Substitutions in a helical minibinder against a Pseudoalteromonas CpXC domain-containing protein

The site on this CpXC domain-containing protein from Pseudoalteromonas mixes hydrophobic helical surface with charged side chains, strands and loops. A binder had to cover the nonpolar parts without stranding polar groups away from water. All structures and effects on binding were computed with a model, and none was measured.

Target sequence: MYGNIEFYCSRCGELNSHEPDSNNDLSLAIDGEVEHQLEILNCTNCGNPFQVHVSKDPNSLNFDYHLNDGYKLGEEESEYQAVFKSAVFNLDQLTYHLLSENYVNNTYFNRLFYTQCIITLETYFGDALRCHVLSSDEYIKKFILTSEKLKNETYSLKLIIQKPNLLEDIVTSRLSEILYHNLGVVSKIYMNVLDIDLQKLIVNERRYFETAILIRHDCVHRSGKTKDGKAHYISRDDIQKLAISVSQLILNLHDAMQYLDVNISENIGGISF

Starting binder, a 74-residue design with three helices: MSKKEKKREERQEMKEELRKFYEEFLSPPPDKEELKELLSRIKKQMKPALKTGSKSAYLVFFFLYNNVFHRLKQ

Predicted structure:
Amino acid sequence: MYGNIEFYCSRCGELNSHEPDSNNDLSLAIDGEVEHQLEILNCTNCGNPFQVHVSKDPNSLNFDYHLNDGYKLGEEESEYQAVFKSAVFNLDQLTYHLLSENYVNNTYFNRLFYTQCIITLETYFGDALRCHVLSSDEYIKKFILTSEKLKNETYSLKLIIQKPNLLEDIVTSRLSEILYHNLGVVSKIYMNVLDIDLQKLIVNERRYFETAILIRHDCVHRSGKTKDGKAHYISRDDIQKLAISVSQLILNLHDAMQYLDVNISENIGGISF
Amino acid sequence: MSKKEKKREERQEMKEELRKFYEEFLSPPPDKEELKELLSRIKKQMKPALKTGSKSAYLVFFFLYNNVFHRLKQ
């Protein structure tokens, strides 16, 4: 096996170098082509865990890898790509445990897994929006002008002089106040600010996510029960379906947001994946 | 066909395969034989995703691969 998995730890900054796991027990490996596996690597200095996707070509000594966190040696990564990567890896880590032999079908843990899928979606909505809005004065202005809370705000000349980044700070603060589990509010903001129709990206699943968000609310505030005291039954399959559905939505949204940047690069002919 | 046109067509084909996968996986639960076919199709997309520089597509295909693979082991 050539090469090591090399990265800087996001927690402590230590440069890590790990040999890829030579024990690839993929009994379902197909065709002897490129092998793909998940490895858990711990920082040699602080112990912080990292999820690493490894691709091995059995016909050569080449391999490639992608980390959920940290900084791969020699790789540049935009903040927007990092936000997307973090969301996908959170879903992957969640389903890895959900589908492991150590999984226990337990109402308490199933509610936690289900809730975490929606939290991943909420976090992505907020982080992706913040990254894009704060990247451009045009979007900062558009966010302010379309915000019912901000569009009529007034500020003193003293404050404007003392805070050269006032508008950015105001928008950052407002972005942190939005309830990203409120699909109606989130959809309006994405449409008004970014001209992205979130409902078209949720094709044939809008009622699905509204129901999932209600279940998440009940898991947090009603011990997993409806207003009428009926318990939500949440199976392993329900959780996996939600995780996969969330991955679809965040991919579609990520793709649409990369399209917004196309005008600068002259790559107008397609949507980047 | 130009280099840019070839890359655009490859990305569009990849997006169509991803759409098909989501439809097949999210419809009525696939049986084991259907899952084996899905696994093979996902694996075939992962190398082209890396070659076209579509890191986002690769990450999603790898996520989907892991989900199908572990479900088959159950």
């Amino acid at each position: 096996m050539y090469g090591n998995i090399e990265f800087y730890c996001s927690r402590c900054g230590e440069l890590n170098s790990h040999e890829p796991d030579s024990n690839n027990d993929l009994s379902l490996a197909i065709d002897g082509e490129v092998e793909h596996q998940l490895e858990i690597l711990n920082c040699t200095n602080c112990g912080n865990p990292f999820q690493v996707h490894v691709s091995k070509d059995p016909n050569s000594l080449n391999f490639d890898y992608h980390l959920n966190d940290g900084y791969k040696l020699g790789e540049e990564e935009s903040e927007y790509q990092a936000v997307f990567k973090s969301a996908v890896f959170n879903l992957d880590q969640l389903t890895y445990h959900l589908l492991s032999e150590n999984y226990v079908n337990n109402t308490y843990f199933n509610r936690l897994f289900y809730t975490q899928c929606i939290i991943t979606l909420e976090t992505y909505f907020g982080d992706a929006l913040r990254c894009h809005v704060l990247s451009s004065d045009e979007y900062i202005k558009k966010f302010i002008l379309t915000s019912e809370k901000l569009k009529n705000e007034t500020y003193s000349l003293k404050l404007i002089i003392q805070k050269p980044n006032l508008l950015e700070d105001i928008v950052t603060s407002r972005l942190s106040e939005i309830l990203y589990h409120n699909l109606g509010v989130v959809s309006k903001i994405y449409m008004n600010v970014l001209d992205i129709d979130l409902q078209k990206l949720i094709v044939n699943e809008r009622r699905y996510f509204e129901t999932a968000i209600l279940i998440r609310h009940d898991c947090v505030h009603r011990s997993g029960k409806t207003k009428d005291g009926k318990a939500h039954y949440i199976s392993r399959d329900d959780i996996q379906k939600l995780a996969i559905s969330v991955s679809q939505l965040i991919l579609n949204l990520h793709d649409a947001m990369q399209y917004l940047d196309v005008n600068i690069s002259e790559n107008i002919g397609g949507i980047s994946f | 066909m130009s280099k840019k046109e070839k890359k655009r067509e490859e990305r569009q084909e990849m997006k169509e395969e991803l759409r098909k996968f989501y439809e097949e996986f999210l419809s009525p639960p696939p049986d084991k034989e259907e899952l084996k076919e899905l696994l093979s199709r996902i694996k075939k997309q992962m190398k082209p995703a890396l070659k076209t520089g579509s890191k986002s597509a690769y990450l999603v295909f790898f996520f989907l691969y892991n989900n199908v693979f572990h479900r088959l082991k159950q």

Each mutant was built on the current lead, initially the starting binder, and compared with it. Residues belong to the binder unless assigned to the target.

R8Q/V60E/F63Y was far less likely to bind, by the model. In helix 3, V60 had rested on target F84 and L251, and F63 on target L91, D92, T95, A243, I244 and S247, whereas R8 had no stable partner. The mutant could not be placed reliably, perhaps because a carboxylate and a hydroxyl were costly to bury there.

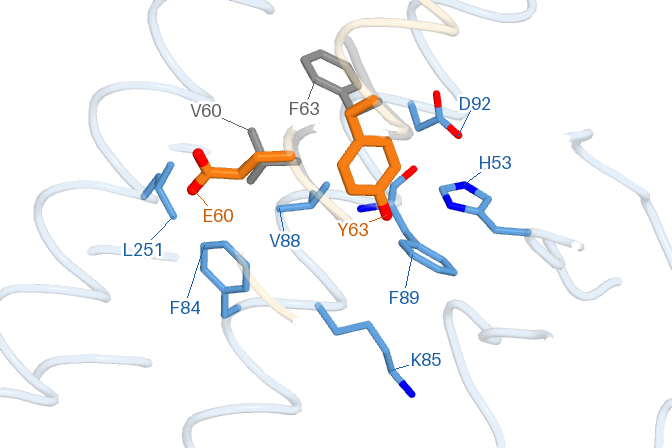
F63Y and V60E near target F84, V88, D92 and L251, with old side chains in gray, new ones in orange and target residues in blue. These views use one predicted model apiece and draw its polar contacts as dashes; a bond that most other predictions lack is treated as absent in the text.

R11A/K15R/F62K raised the predicted likelihood of binding and became the current lead. Position 11 made no lasting contact either way. In helix 1, R15 kept the lysine's salt bridge to target D255 and added a hydrogen bond to target Y259. In helix 3, F62 had lain against target H36, Q37 and H53, but K62 met target P49 and paired with target D69. The whole binder shifted, bringing M46, L50 and Y58 to target P49 and Q51 while R71 and Q74 lost their bonds to target D237 and R236. The new charge pair plausibly helped, although no substitution was tested alone.

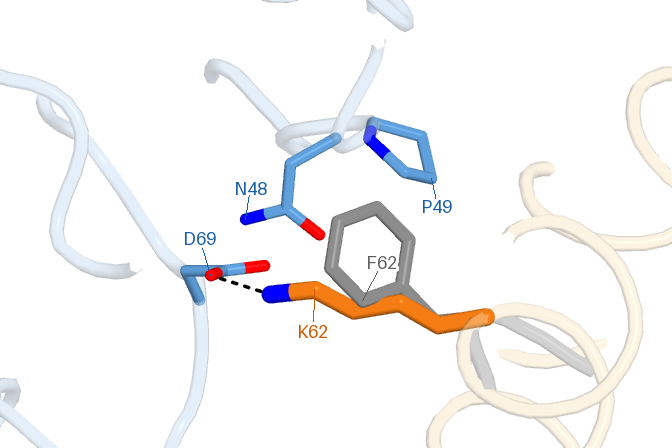
F62K with target N48, P49 and D69.

With K43R/F63V/N66E, modelled binding became much less likely, and no dependable pose emerged. K43 in helix 2 had hydrogen-bonded to target N42, and N66 in helix 3 to target N48 and D92. Glutamate may have repelled that aspartate, while valine would fill less of the space around F63.

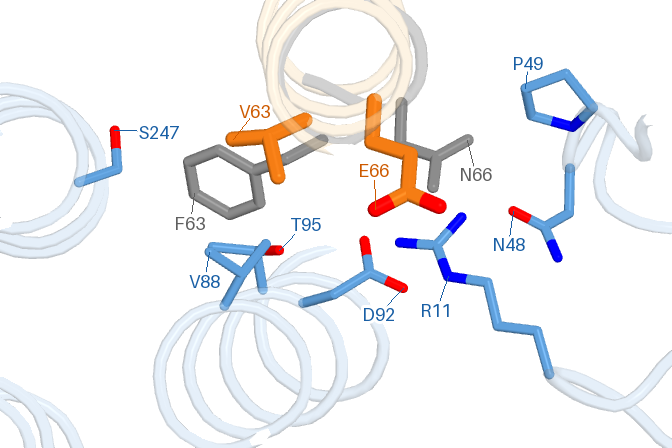
F63V and N66E near target N48, V88, D92 and T95.

The model rated R19Y/L59E/F69I far less likely to bind and left its position uncertain. R19 had lacked a regular partner, but in helix 3 L59 had covered target F84 and K85, and F69 had touched target G47. Despite the nearby lysine, a charge at 59 probably suited the aromatic surface poorly.

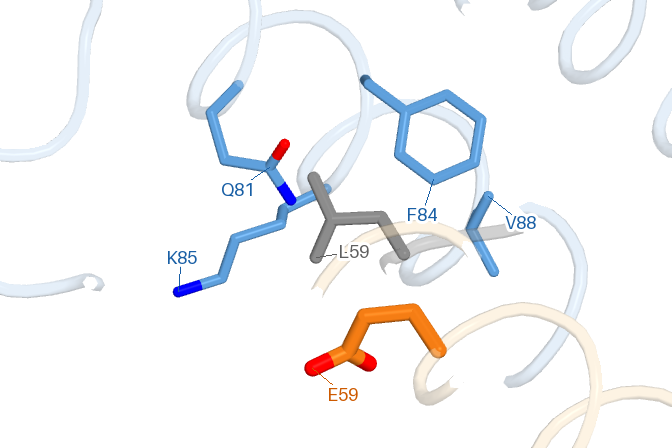
L59E beside target Q81, F84, K85 and V88.

F25Y/V60T/R71M also sharply lowered the computed chance of binding, with no clear docking arrangement. F25 in helix 1 had leaned on target Q240 and I244, and R71 had only grazed target Q240. Threonine matches valine in shape, so its hydroxyl may have been unwelcome against target F84 and L251, though the other substitutions could have contributed.

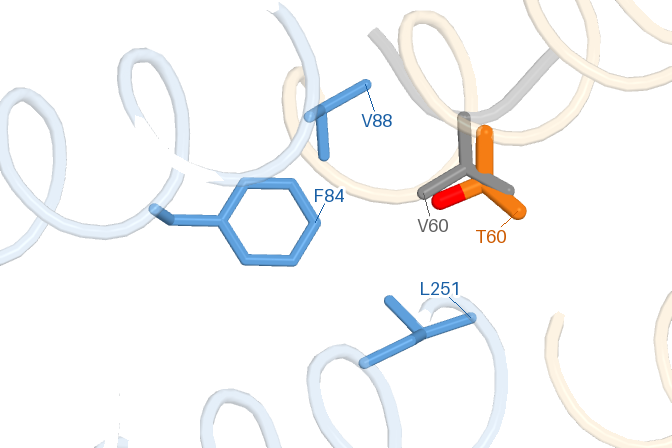
V60T among target F84, V88 and L251.

For K62E/N66R/R71Y, the predicted prospect of binding fell steeply, and the pose was unresolved. Glutamate at 62 would turn the attraction to target D69 into repulsion. Arginine at 66 could in principle pair with target D92, but it would put a long cation where the compact N66 had adjoined target R11.

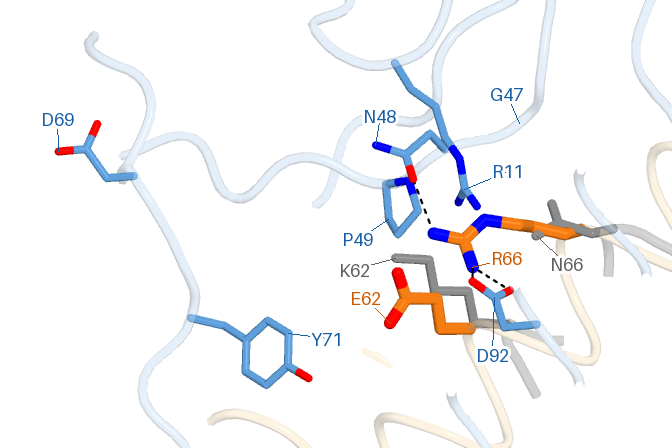
N66R and K62E near target R11, N48, D69 and D92.

R8K/L26I was about as likely to bind as the current lead, by the model, and was not kept. In helix 1, K8 reached target Y259, and position 26 moved its contact from target I244 to target K241. Y22 exchanged hydrogen bonds with target S247 and Q248 for one with target S245, so gains and losses may have cancelled.

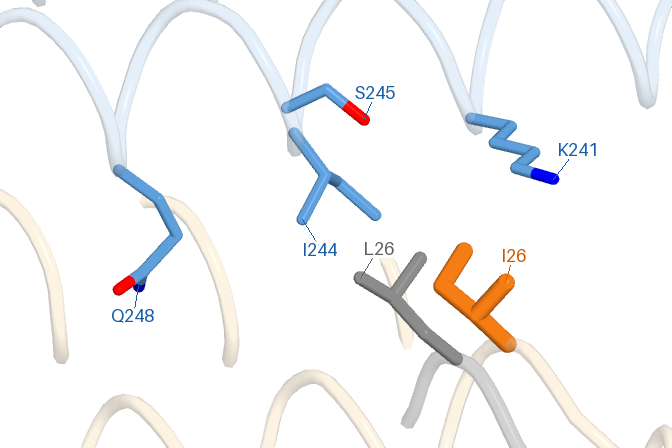
L26I with target K241, I244, S245 and Q248.

K51E/Y65D made binding far less probable in the model, which found no convincing placement. K51 had no persistent contact, whereas Y65 in helix 3 had hydrogen-bonded to target N42 and lain against target P49. Aspartate lacks both the reach and the ring, making this the likelier cause.

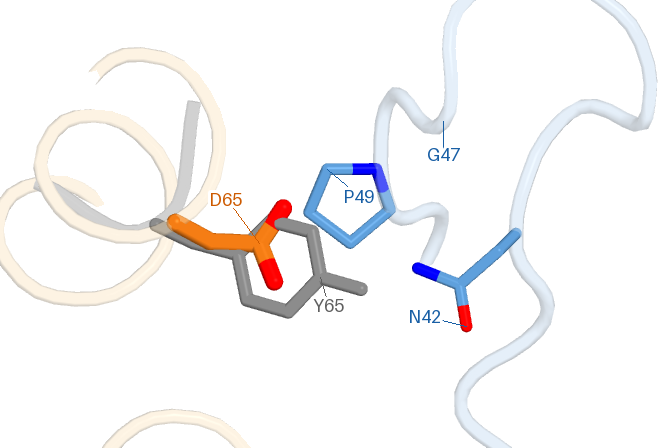
Y65D near target N42, G47 and P49.

H70Y/Q74G was less likely to bind, by the model. Near the end of helix 3, Y70 kept the histidine's contact with target L99, added target Y96 and hydrogen-bonded to target R11, while G74 gave up a faint contact with target R236. The binder moved, however, and K43, K47 and Y65 lost hydrogen bonds to target N42 and the backbone of target L38. The local gain apparently did not repay these losses.

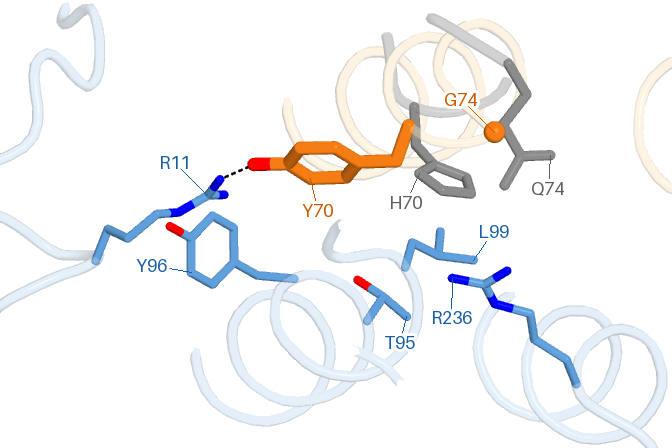
H70Y and Q74G with target R11, Y96, L99 and R236.

A large drop in the predicted likelihood of binding followed Y22A/K47Q/F63W, which had no trustworthy pose. Y22 in helix 1 had covered target I244 and Q248 and hydrogen-bonded to target S247 and Q248, and K47 had lain along target L38, E39 and I40. Alanine would leave surface uncovered, and tryptophan may have been too bulky at 63.

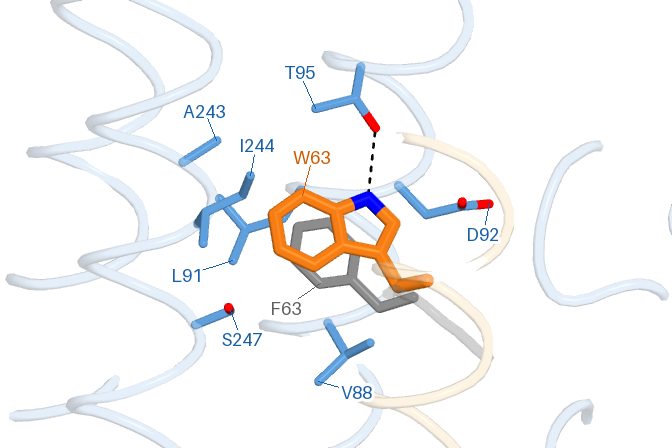
F63W amid target V88, L91, D92, T95, A243, I244 and S247.

V60T/F63W was likewise much less likely to bind, and the model could not settle its orientation. Only the residues facing target F84 and L251 and the neighbouring pocket had changed, so disturbing this patch was enough, although the two effects could not be separated.

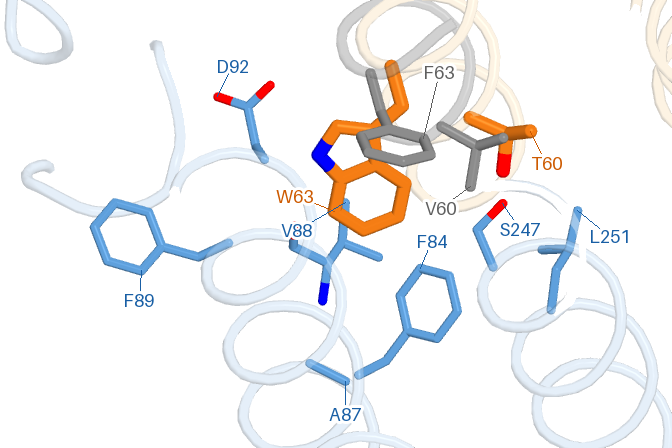
F63W and V60T near target F84, V88, D92, S247 and L251.

The model gave K51Y/F63H/Q74N far poorer odds of binding and no well-defined complex. K51 and Q74 had contributed little or no contact, which pointed to position 63. Histidine is aromatic, but smaller and more polar than phenylalanine, and probably matched target V88, L91 and I244 less well.

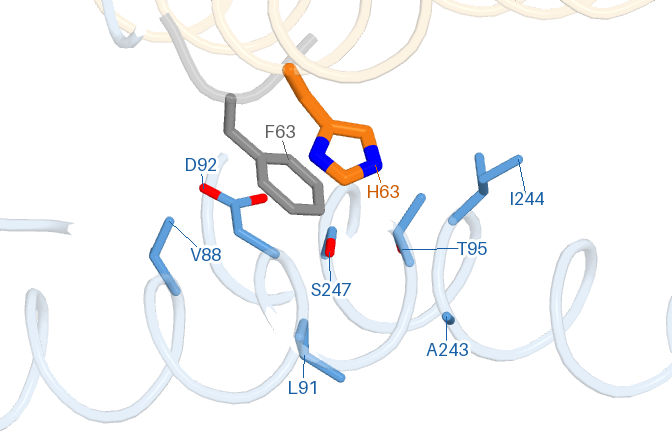
F63H surrounded by target V88, L91, D92, T95, I244 and S247.

L59R/F63L left binding much less likely by prediction, with the binder's position in doubt. Arginine would put a positive charge where L59 had met target F84 and K85. Leucine at 63 stayed hydrophobic but lost the broad, flat ring, and either change could have been responsible.

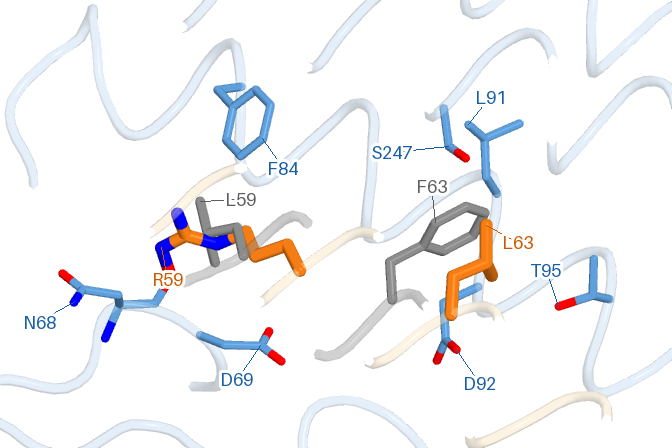
F63L and L59R near target F84, L91, D92 and T95.

K4F/Y22I/A57S was far more likely to bind, by the model, and became the current lead. Near the start of helix 1, F4 reached target V262, where the lysine had found no partner. I22 retained contact with target I244 and Q248 without the tyrosine's hydrogen bonds, and S57 just brushed target L251. R8 also gained target Y259, and R15 gained target L251 and N252. More extensive packing along helix 1 could explain the gain, but no single substitution could be credited.

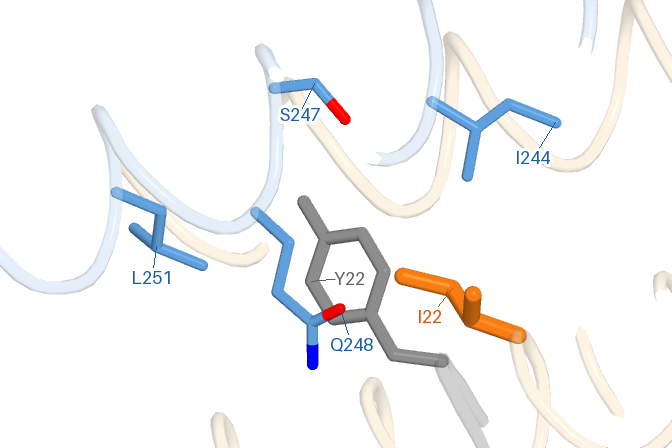
Y22I with target I244, S247, Q248 and L251.

Under K7G/F25P/G53A, the computed likelihood of binding dropped greatly, and no pose was credible. K7 had formed a backbone hydrogen bond with target Y259, F25 had covered target Q240 and I244, and G53 lay in a loop without regular contact. Glycine and proline both tend to destabilize helices and may have disrupted helix 1, besides removing the ring at 25.

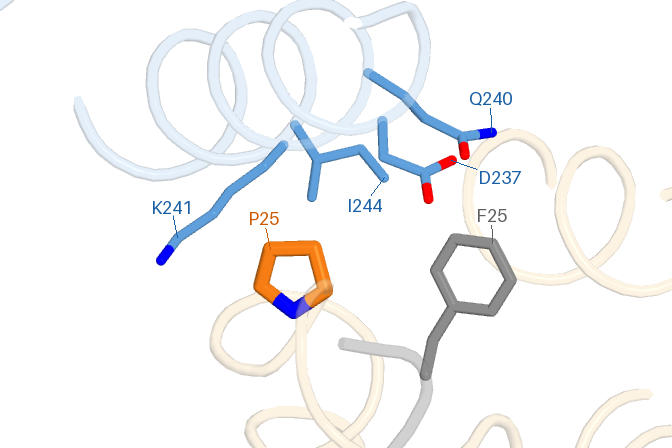
F25P near target D237, Q240, K241 and I244.

R8K/S54Q improved the modelled chance of binding and became the current lead. K8 kept the arginine's contact with target Y259 and added a backbone hydrogen bond to it. Q54, in the loop before helix 3, lightly touched the same tyrosine, as the serine had not. F4 also gained that contact, while L26 lost target K241. Because R8K had brought no net gain alongside L26I, the benefit may have depended on Q54 or the remodelled helix 1.

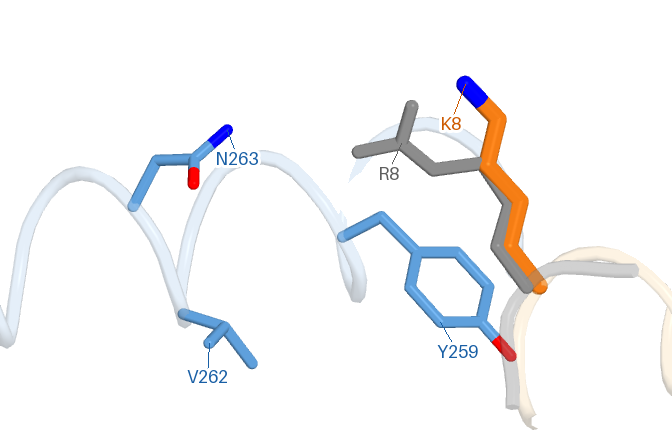
R8K with target Y259, V262 and N263.

This mutant was the best overall and carried K4F/R8K/R11A/K15R/Y22I/S54Q/A57S/F62K. By the model, it was far more likely to bind than the starting binder, and its interface was confidently predicted.

Final sequence: MSKFEKKKEEAQEMREELRKFIEEFLSPPPDKEELKELLSRIKKQMKPALKTGQKSSYLVFKFLYNNVFHRLKQ

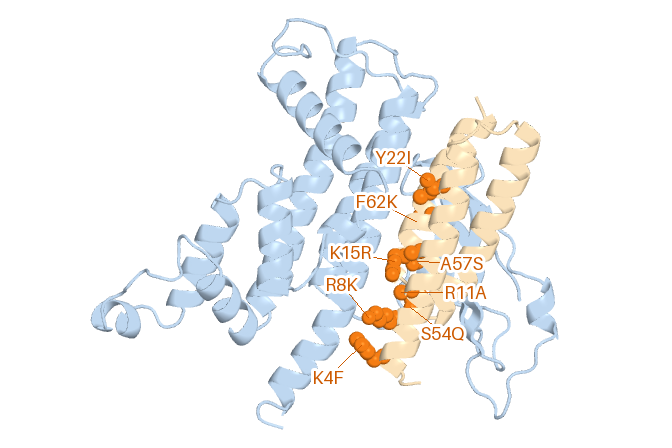
The final complex, with the target in pale blue, the binder in pale orange and side chains that differ from the start as orange spheres.

The predictions favored a hydrophobic centre on helix 3, with L59 and V60 against target F84 and F63 among target V88, L91, T95 and I244. Around it, they favored a cation at 62 for target D69, a compact amide at 66 for target N48 and D92, and tyrosine at 65 for target N42 and P49. On helix 1, the preferred design offered nonpolar I22 and F25 to target I244, R15 to target D255, and F4, K7 and K8 to target Y259. These preferences were inferred from combined substitutions. On that evidence, the changes to avoid were polar or charged residues at 59 and 60, any tested replacement of F63, acids at 62, 65 or 66, and helix breakers in helix 1.